# A minibinder for an SLH domain-containing protein from Helcobacillus

We begin with a 91-residue minibinder that lays its first helix across its target, an SLH domain-containing protein from Helcobacillus. Every structure and outcome here comes from a model's prediction, and none from an experiment.

The target: MRPSPTPSGRVRRRVLVAAGSIGGLALLTGTGATVVRRFTDVSESPFRADIEWITSTGIDPGAGKHEFQPETPVLRHELAAALYRFAGSPATVGARGVFTDVPADAQNRAEIEWLQAQGLEWGSAEGEFQPNAVATRGLLADYLHGLLEARLRRHGLRIDPEAADLFADVAADHPAAAQIRWIRASGITAGFPDATFRPDGDLLRQEMAAFIRGAALLADRAR

The starting design: QKYIFKFDDDDDELEALEILDNQLRRVIPFLERTDGDKWKKVVERLLKISPDDLEEEDIKKLEELIKKDDKEEVIKFLKRIRERVREKLEQ

In silico complex, binder last:
């Protein structure tokens, strides 16, 4: 039961406290898996905190028992699943067979159709989703803008994209330029040290973790 | 603890408007870049996969404009729909 925009939507810290204090021992054994420490391949990642966060929430549980694969490109179907879980795994209402290349037994089909149902992904003119294509960094920025901008504004957090400059490598006519600018103004990312965003670059799993964590922190400000 | 960005439940009308705004933001530039007759398939796809997101009278108007083969008027009409949607979201 969640009254509209009151503090009742805040069962925060409960994973640490409820994870640490609900029968504290049981949650310690469950979360004693301290998911980041089980991964053997993240010690050199500058995104360790983001990886720890995204695995502890269940949004991206990793690539295996002991691997996160922080530098592996994210496939589009995997991005759909992560965003679906970030949204709270809502009941799906997508139409079956929305995309011509996403058959009934496709991995993450429900999540892909959820993404379409949110108006975030329309596909090619031929109705293709391309589930096994590598997602780009610009695509994730575009999706996060679509998930967040109007909802944050309704809850009192209006982000003026004009408060930030375009990244040096994002032309004004890039299809996601306005959305990437919004992402910069929001503080979800500062981009690379050389002032680039690299919108057409492959999205890496560690970067997805950083983007989604940044989005979650921004959303918490609107609560 | 679940890390979800859900807000307390907003009414279904506001959510539908947000979804329609997302769809139109992507469809309109796609139509502007589409050459030849592919734009009709794009609009027909919009009508097929998102019929509940559009008002019935807007659907009828779009169907009329498709019959007239008038791409420019379809784009202008979709832009007017989006303007109405954004005005409602700003209230």
């Amino acid at each position: 039961m969640r009254p509209s925009p009151t503090p009742s939507g805040r069962v925060r810290r409960r994973v640490l406290v409820a994870a640490g204090s609900i029968g504290g021992l049981a949650l310690l054994t469950g979360t004693g898996a301290t998911v980041v420490r089980r991964f053997t391949d993240v010690s050199e990642s500058p995104f360790r905190a983001d990886i720890e966060w995204i695995t502890s929430t269940g949004i991206d549980p990793g690539a295996g028992k002991h691997e996160f694969q922080p530098e592996t490109p994210v496939l589009r179907h995997e991005l759909a699943a992560a965003l679906y879980r970030f949204a709270g795994s809502p009941a799906t209402v997508g139409a079956r067979g929305v995309f011509t290349d996403v058959p009934a037994d496709a991995q993450n089909r429900a999540e892909i159709e959820w993404l379409q149902a949110q108006g975030l992904e329309w596909g090619s003119a031929e109705g293709e989703f391309q589930p096994n294509a590598v997602a780009t960094r610009g695509l994730l920025a575009d999706y996060l803008h679509g998930l967040l901008e109007a909802r944050l504004r309704r809850h009192g957090l209006r982000i003026d994209p004009e408060a930030a400059d375009l990244f040096a490598d994002v032309a004004a006519d890039h299809p996601a330029a306005a959305q990437i600018r919004w992402i910069r103004a929001s503080g979800i990312t500062a981009g690379f040290p050389d002032a680039t965003f690299r919108p057409d670059g492959d999205l890496l799993r560690q970067e997805m973790a950083a983007f989604i964590r940044g989005a979650a922190l921004l959303a918490d400000r609107a609560r | 603890q679940k890390y979800i960005f859900k807000f307390d439940d907003d009414d279904d009308e506001l959510e539908a408007l947000e979804i329609l705004d997302n769809q139109l933001r992507r469809v309109i530039p796609f139509l502007e870049r589409t050459d030849g007759d592919k734009w009709k398939k794009v609009v027909e796809r919009l009508l097929k996969i998102s019929p509940d997101d559009l008002e019935e009278e807007d659907i009828k108007k779009l169907e009329e404009l498709i019959k007239k083969d008038d791409k420019e008027e379809v784009i202008k009409f979709l832009k007017r729909i989006r303007e109405r949607v954004r005005e409602k979201l700003e209230q």

From that first helix, the binder's Asn22 hydrogen-bonds to the target backbone, while Arg25 and Arg26 pair with target Asp142. The binder's N-terminal loop sets Phe5 against target Phe86, Leu147 and Leu148, and its second helix covers target Trp122.

Substitutions are always in the binder, and we compare each variant with the parent sequence, meaning the best design so far.

## The first helix and its flanks

Our first variant has valine in place of Ile19, methionine in place of Gln23, lysine in place of Arg26 and aspartate in place of Glu90. Ile19 and Gln23 rest on target Gln118 and Gly119, respectively. Arg26 holds target Asp142 and nearby backbone, and Glu90 pairs with target Arg153 and Arg158.

Predicted affinity is about the same, so the parent stays. Lys26 keeps the salt bridge but loses the backbone hydrogen bonds, and Asp90 reaches only target Arg153. New contacts from the binder's second helix may offset those losses.

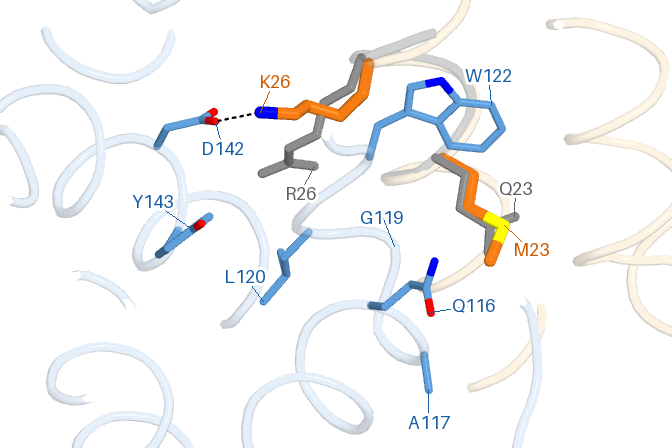
Lysine in place of Arg26 and methionine in place of Gln23 near target Gly119, Leu120 and Asp142, with old side chains gray, new ones orange and target residues blue. Each close-up shows one of several predicted models, with close polar atoms joined by dashes; a bond that most other predictions lack is treated as absent in the text.

Next comes phenylalanine in place of Leu14, which lies against target Arg154. The calculation has no preference, and leucine remains. The ring also reaches target Ala150 and Arg151, but the binder's Glu18 loses its salt bridge to target Arg154, so gain and loss may cancel.

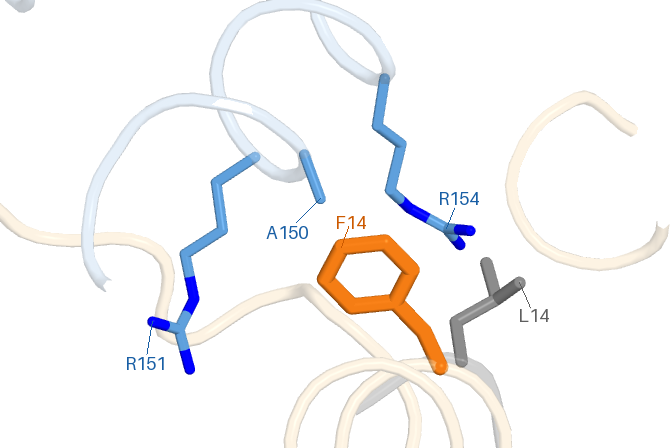
Phenylalanine in place of Leu14, beside target Ala150, Arg151 and Arg154.

Now take glutamate in place of Tyr3, serine in place of Gln23, arginine in place of Pro29 and aspartate in place of Glu90. Tyr3 leans on target Trp53 and Thr57, Gln23 meets target Gly119, and Glu90 pairs with target Arg153 and Arg158. Pro29 has no lasting partner.

This variant comes out ahead in the prediction and becomes the parent sequence. Arg29 pairs with target Asp142 and hydrogen-bonds to the backbone of target Pro175. Ser23 meets target Trp122, Glu3 makes a backbone hydrogen bond with target Arg223, and Asp90 keeps the salt bridges. The binder's Arg33 also reaches target Asp173 and Pro175. Engaging more of the helix plausibly helps, but we cannot credit any one substitution.

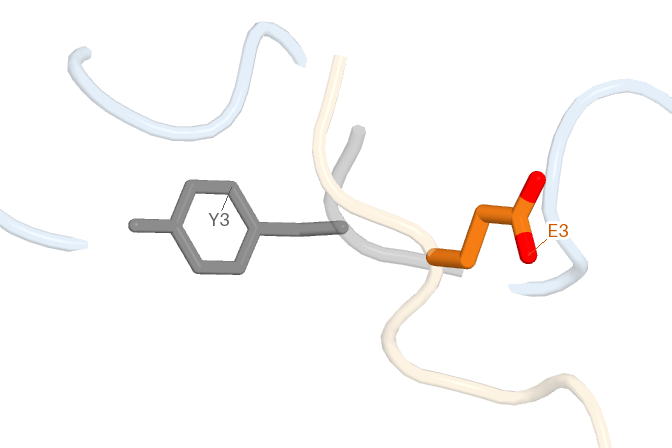
Glutamate in place of Tyr3, with the old binder laid onto the new pose and no target residue near enough to draw.

What about alanine in place of Ile19, which sits against target Gln118? Predicted affinity rises, and we carry the alanine forward. It still touches that glutamine, and the binder's Ile49 gains contact with target Gly97. Alanine suits a helix better than a beta-branched residue does, and its small size may let the surfaces settle together.

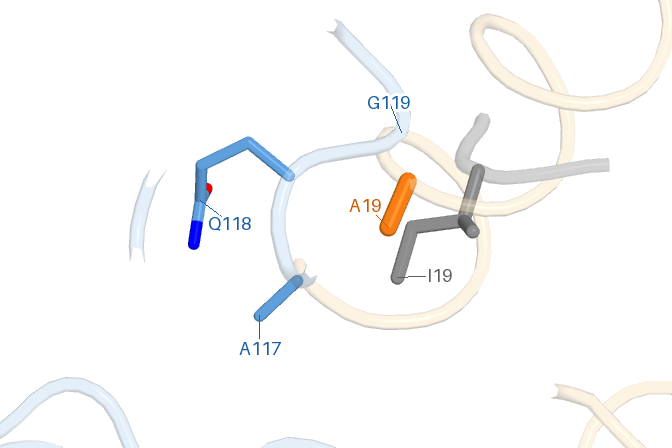
Alanine in place of Ile19, facing target Ala117, Gln118 and Gly119.

## The loops and the rim

We turn to phenylalanine in place of Glu3 and methionine in place of Phe7. In this parent, Glu3 has no consistent contact, while Phe7 lies against target Ala87 and Arg151.

The prediction is level, and neither substitution is kept. Phe3 finds target Trp53 and Ala216, while Met7 retains the old ring's partners and adds target Leu147. A flexible hydrophobic chain can apparently stand in at position 7.

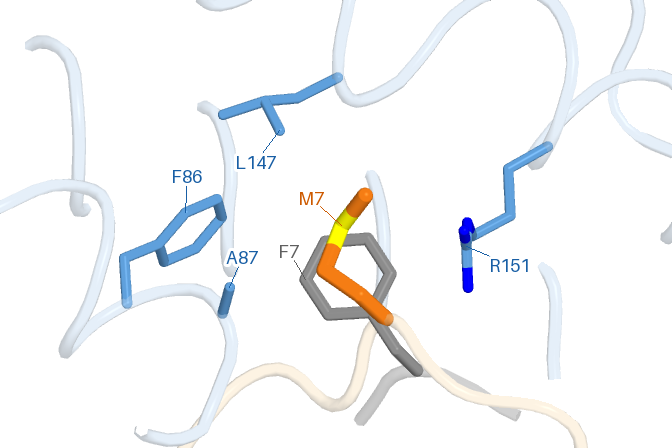
Methionine in place of Phe7, among target Phe86, Ala87, Leu147 and Arg151.

The next variant puts glycine in place of Val42, which touches target Ala125, and threonine in place of Asp52, which has no regular partner. By the model it is about as likely to bind, so the parent stands. Gly42 only grazes target Trp122, Thr52 stays free, and the binder's Lys38 and Arg45 shed contacts around target Ala125. Those contacts seem to contribute little.

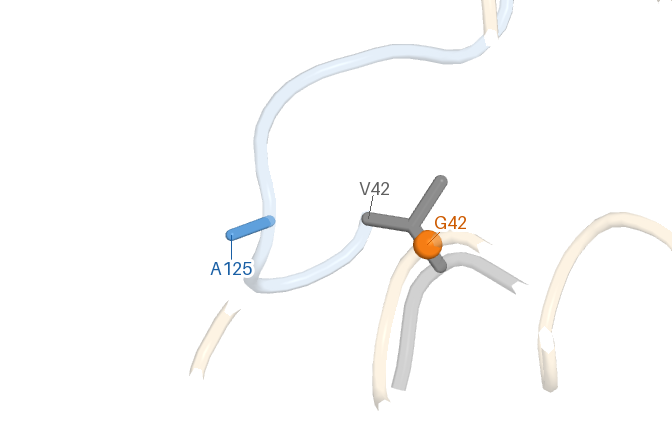
Glycine in place of Val42, next to target Ala125.

Consider asparagine in place of Asp12, which does not engage the target, with glutamine in place of Leu14, the neighbor of target Arg154. Predicted affinity holds steady, and we keep the parent. Asn12 remains unengaged, and Gln14 lies along the same arginine, suggesting that this position accepts polar and hydrophobic side chains alike.

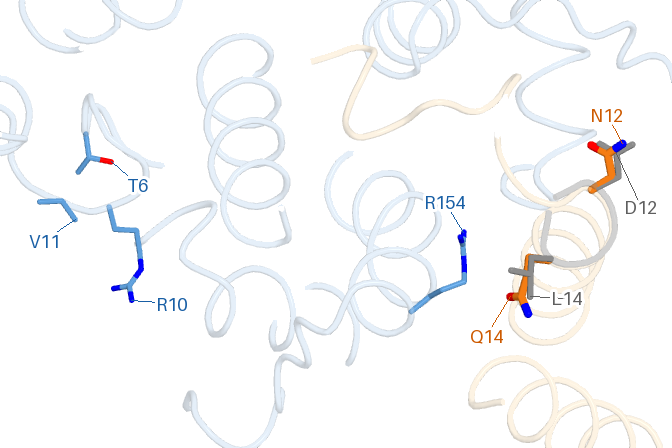
Glutamine in place of Leu14 and asparagine in place of Asp12, with target Thr6, Arg10, Val11 and Arg154.

Then we have glutamine in place of Asp9 and phenylalanine in place of Leu54, both loop residues without stable target contacts. The calculation favors neither sequence, so the parent continues. The new side chains find no partners either, although the pose shifts. The binder's Arg29 gains a hydrogen bond to target Gln179 as its Arg26 loses one to target Gly119, perhaps an even trade.

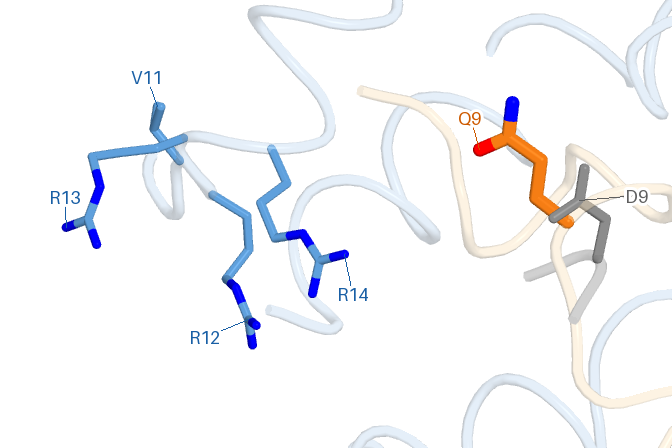
Glutamine in place of Asp9, near target Val11, Arg12, Arg13 and Arg14.

Glutamate in place of Asp10 lengthens a side chain that has no settled partner in this parent. The result is a predicted tie, and aspartate stays. Glu10 offers the same charge and also finds nothing to hold, which is probably why.

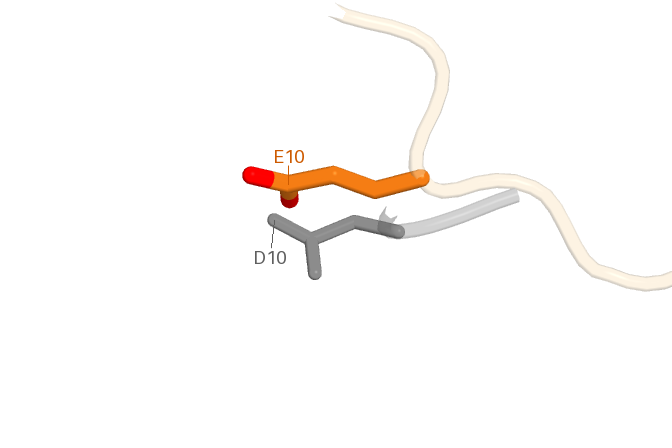
Glutamate in place of Asp10, with no target residue close enough to show.

## The polar face of the first helix

Here we put methionine in place of Asn22, asparagine in place of Ser23, phenylalanine in place of Arg25 and histidine in place of Arg33. Asn22 hydrogen-bonds to the backbone of target Gln118 and Gly146, and Ser23 to target Trp122. Arg25 engages target Asp142 and Gln179, while Arg33 reaches target Asp173 and Pro175.

Predicted affinity falls sharply, and the variant is dropped. Met22 loses the backbone hydrogen bonds, Phe25 loses the salt bridge and hydrogen bond, and the pose shifts. Asn23 touches the tryptophan without hydrogen-bonding, while His33 keeps the old partners. The likely cost is covering polar target groups with nonpolar side chains, though no substitution is tested alone.

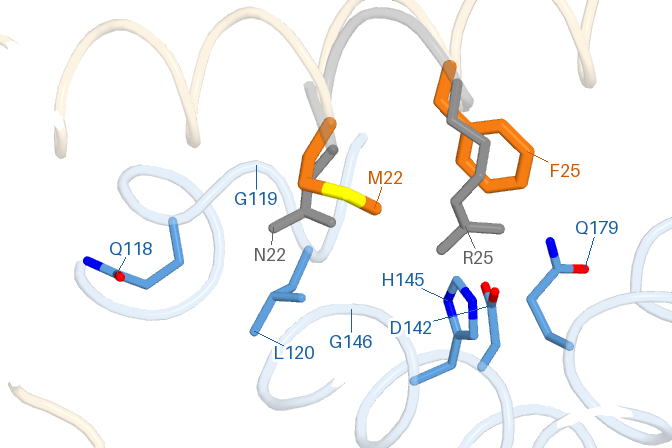
Methionine in place of Asn22 and phenylalanine in place of Arg25, facing target Gln118, Asp142, Gly146 and Gln179.

Now try proline in place of Asp9, which is unengaged, and serine in place of Arg29, which holds target Asp142 and Pro175. The model sees little difference, and the parent is retained. Pro9 makes no lasting contact, and Ser29 merely brushes target Pro175. The salt bridge from position 29 looks dispensable, perhaps because the binder's Arg25 and Arg26 already serve that aspartate.

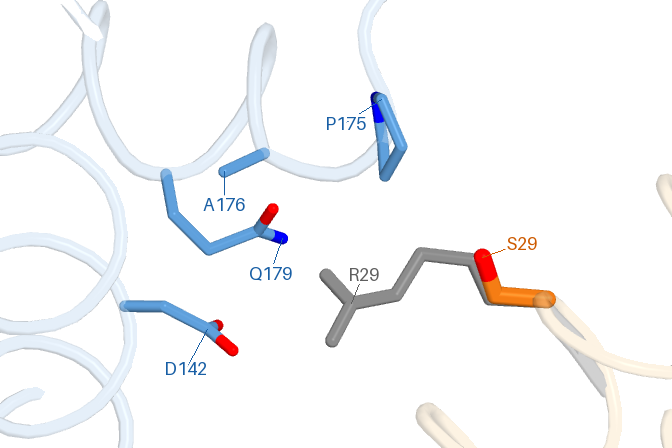
Serine in place of Arg29, with target Asp142, Pro175, Ala176 and Gln179.

With serine in place of Ala19, we revisit the contact with target Gln118. This is a comparable predicted binder, so alanine stays. Serine keeps the contact and hydrogen-bonds to the backbone of target Ala117, a bond that may only repay the cost of taking its hydroxyl out of water.

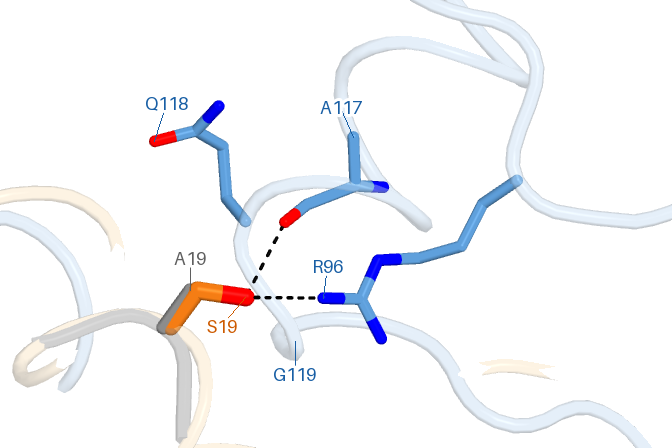
Serine in place of Ala19, near target Arg96, Ala117, Gln118 and Gly119.

## The surfaces around target Arg151 and Trp122

This variant has leucine in place of Ile4, glycine in place of Lys6, proline in place of Asp9 and asparagine in place of Glu15. Ile4 nestles against target Thr57, Ile59 and Phe86. Lys6 and Glu15 skim target Arg223 and Arg151, respectively, and Asp9 is free.

Predicted affinity hardly moves, leaving the parent in place. The pose shifts, and Leu4 settles among target Arg151, Leu152, His155 and Ala219, while the other new residues make little or no contact. The loop seems to have several comparable resting places.

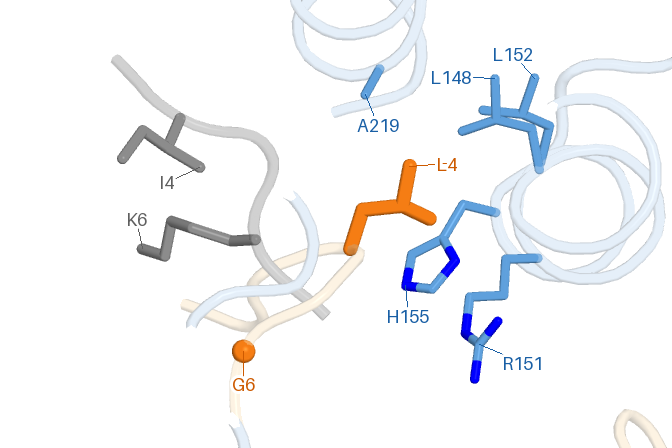
Leucine in place of Ile4 and glycine in place of Lys6, with the old binder laid onto the new pose, near target Arg151, Leu152, His155 and Ala219.

Next is leucine in place of Phe30, which rests on target Ala125, together with tyrosine in place of Ser50, which lightly touches target Arg96 and Trp122.

The calculation favors this pair, giving us a new parent sequence. Leu30 keeps the alanine contact, Tyr50 lies against target Arg96, and the binder's Val42 now reaches target Trp122. An aromatic ring suits arginine's flat, charged end, and leucine may ease the nearby packing. Either or both could be responsible.

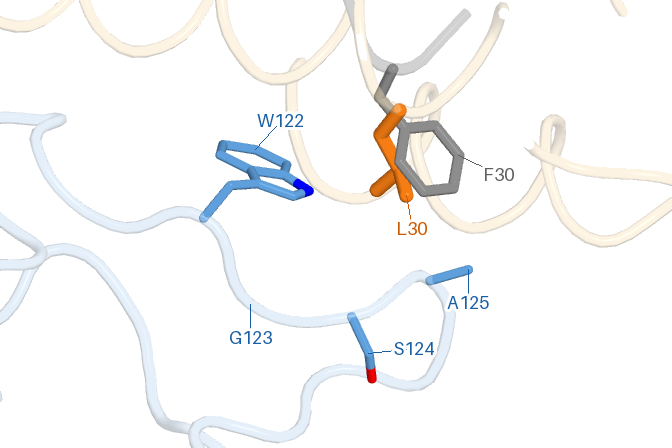
Leucine in place of Phe30, beside target Trp122, Gly123, Ser124 and Ala125.

What happens with alanine in place of Val27, which sits against target Trp122? We get a poorer predicted binder, so valine stays. Ala27 still touches the ring, and the binder's Ser23 and Arg26 gain contacts there. However, its Ile49 leaves that tryptophan, and its Leu30 and Lys38 leave target Ala125. Valine's bulk probably supports the surrounding packing.

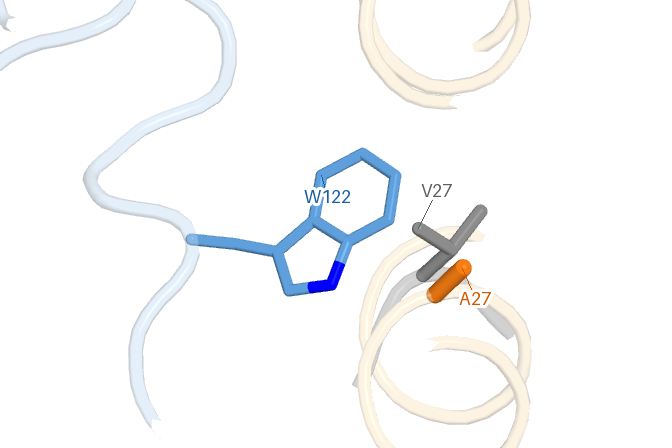
Alanine in place of Val27, against target Trp122.

We move to lysine in place of Glu13, which has no regular partner, and asparagine in place of Glu15, which skims target Arg151. The variant draws level in the prediction and is not kept. Lys13 stays free and Asn15 remains marginal, so charge at these positions appears to matter little.

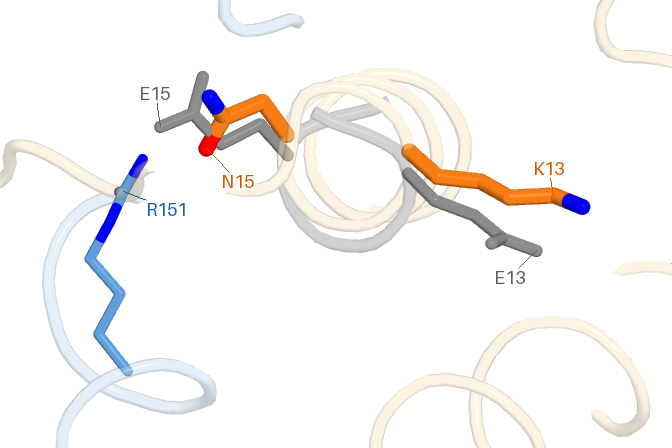
Asparagine in place of Glu15 and lysine in place of Glu13, with target Arg151.

Now take serine in place of Phe7 and tryptophan in place of Ser23. Phe7 here covers target Arg151 and Leu152, and Ser23 abuts target Trp122.

This variant comes out behind in the prediction, and the parent stands. Ser7 lets go of the target, and the binder's Glu18 loses its salt bridge to target Arg151. Trp23 reaches target Arg96, Gln116 and Gly119, but the binder's Ile49 loses target Trp122. The cost could come from lost packing at position 7, crowding at position 23, or both.

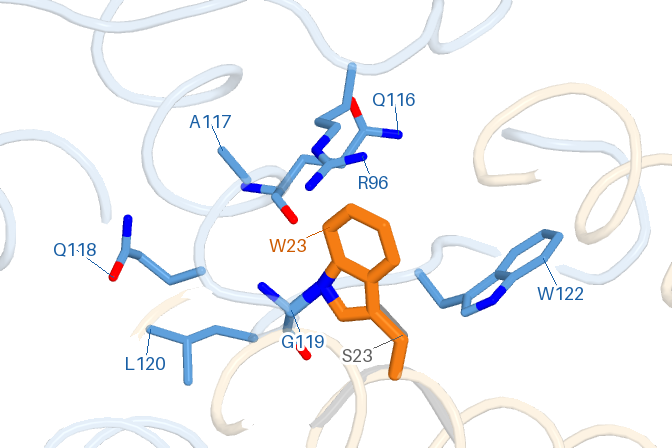
Tryptophan in place of Ser23, among target Arg96, Gln116, Gly119 and Trp122.

## The whole interface

The best design overall: QKEIFKFDDDDDELEALEALDNSLRRVIRLLERTDGDKWKKVVERLLKIYPDDLEEEDIKKLEELIKKDDKEEVIKFLKRIRERVREKLDQ

It carries forward Glu3, Ala19, Ser23, Arg29, Leu30, Tyr50 and Asp90. It is a far better predicted binder than the starting design, and the model is confident in its interface.

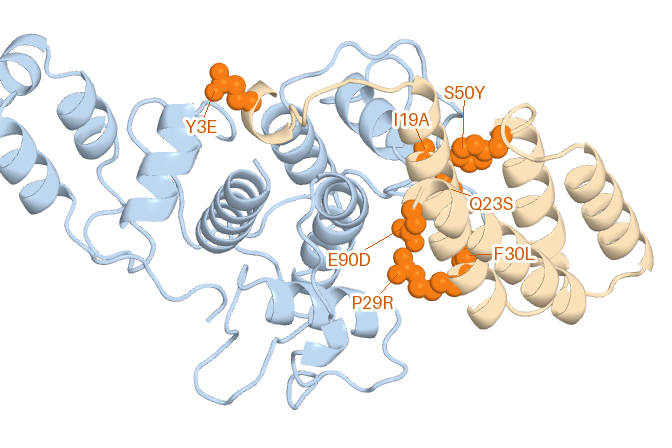
The final complex, with the target pale blue, the binder pale orange and side chains that differ from the start as orange spheres.

So what does this target want? The predictions favor a polar center on the binder's first helix, with Asn22 bonding to the target backbone and Arg25 and a positive residue at 26 facing target Asp142. Beside them, they favor a small residue at 19, either alanine or serine.

Around target Trp122, they favor hydrophobic packing from the binder's Val27, Val42, Leu46 and Ile49, with Leu30 and Tyr50 favored as a pair at the edges. In the binder's N-terminal loop, Phe5 and a sizable hydrophobic residue at 7 cover a second patch, while positions 9, 10 and 12 to 15 tolerate the substitutions tried.

The calculation disfavors shrinking Val27 to alanine. With less certainty about the individual causes, it also disfavors nonpolar residues at 22 and 25, and a bulky residue at 23 combined with a small polar one at 7.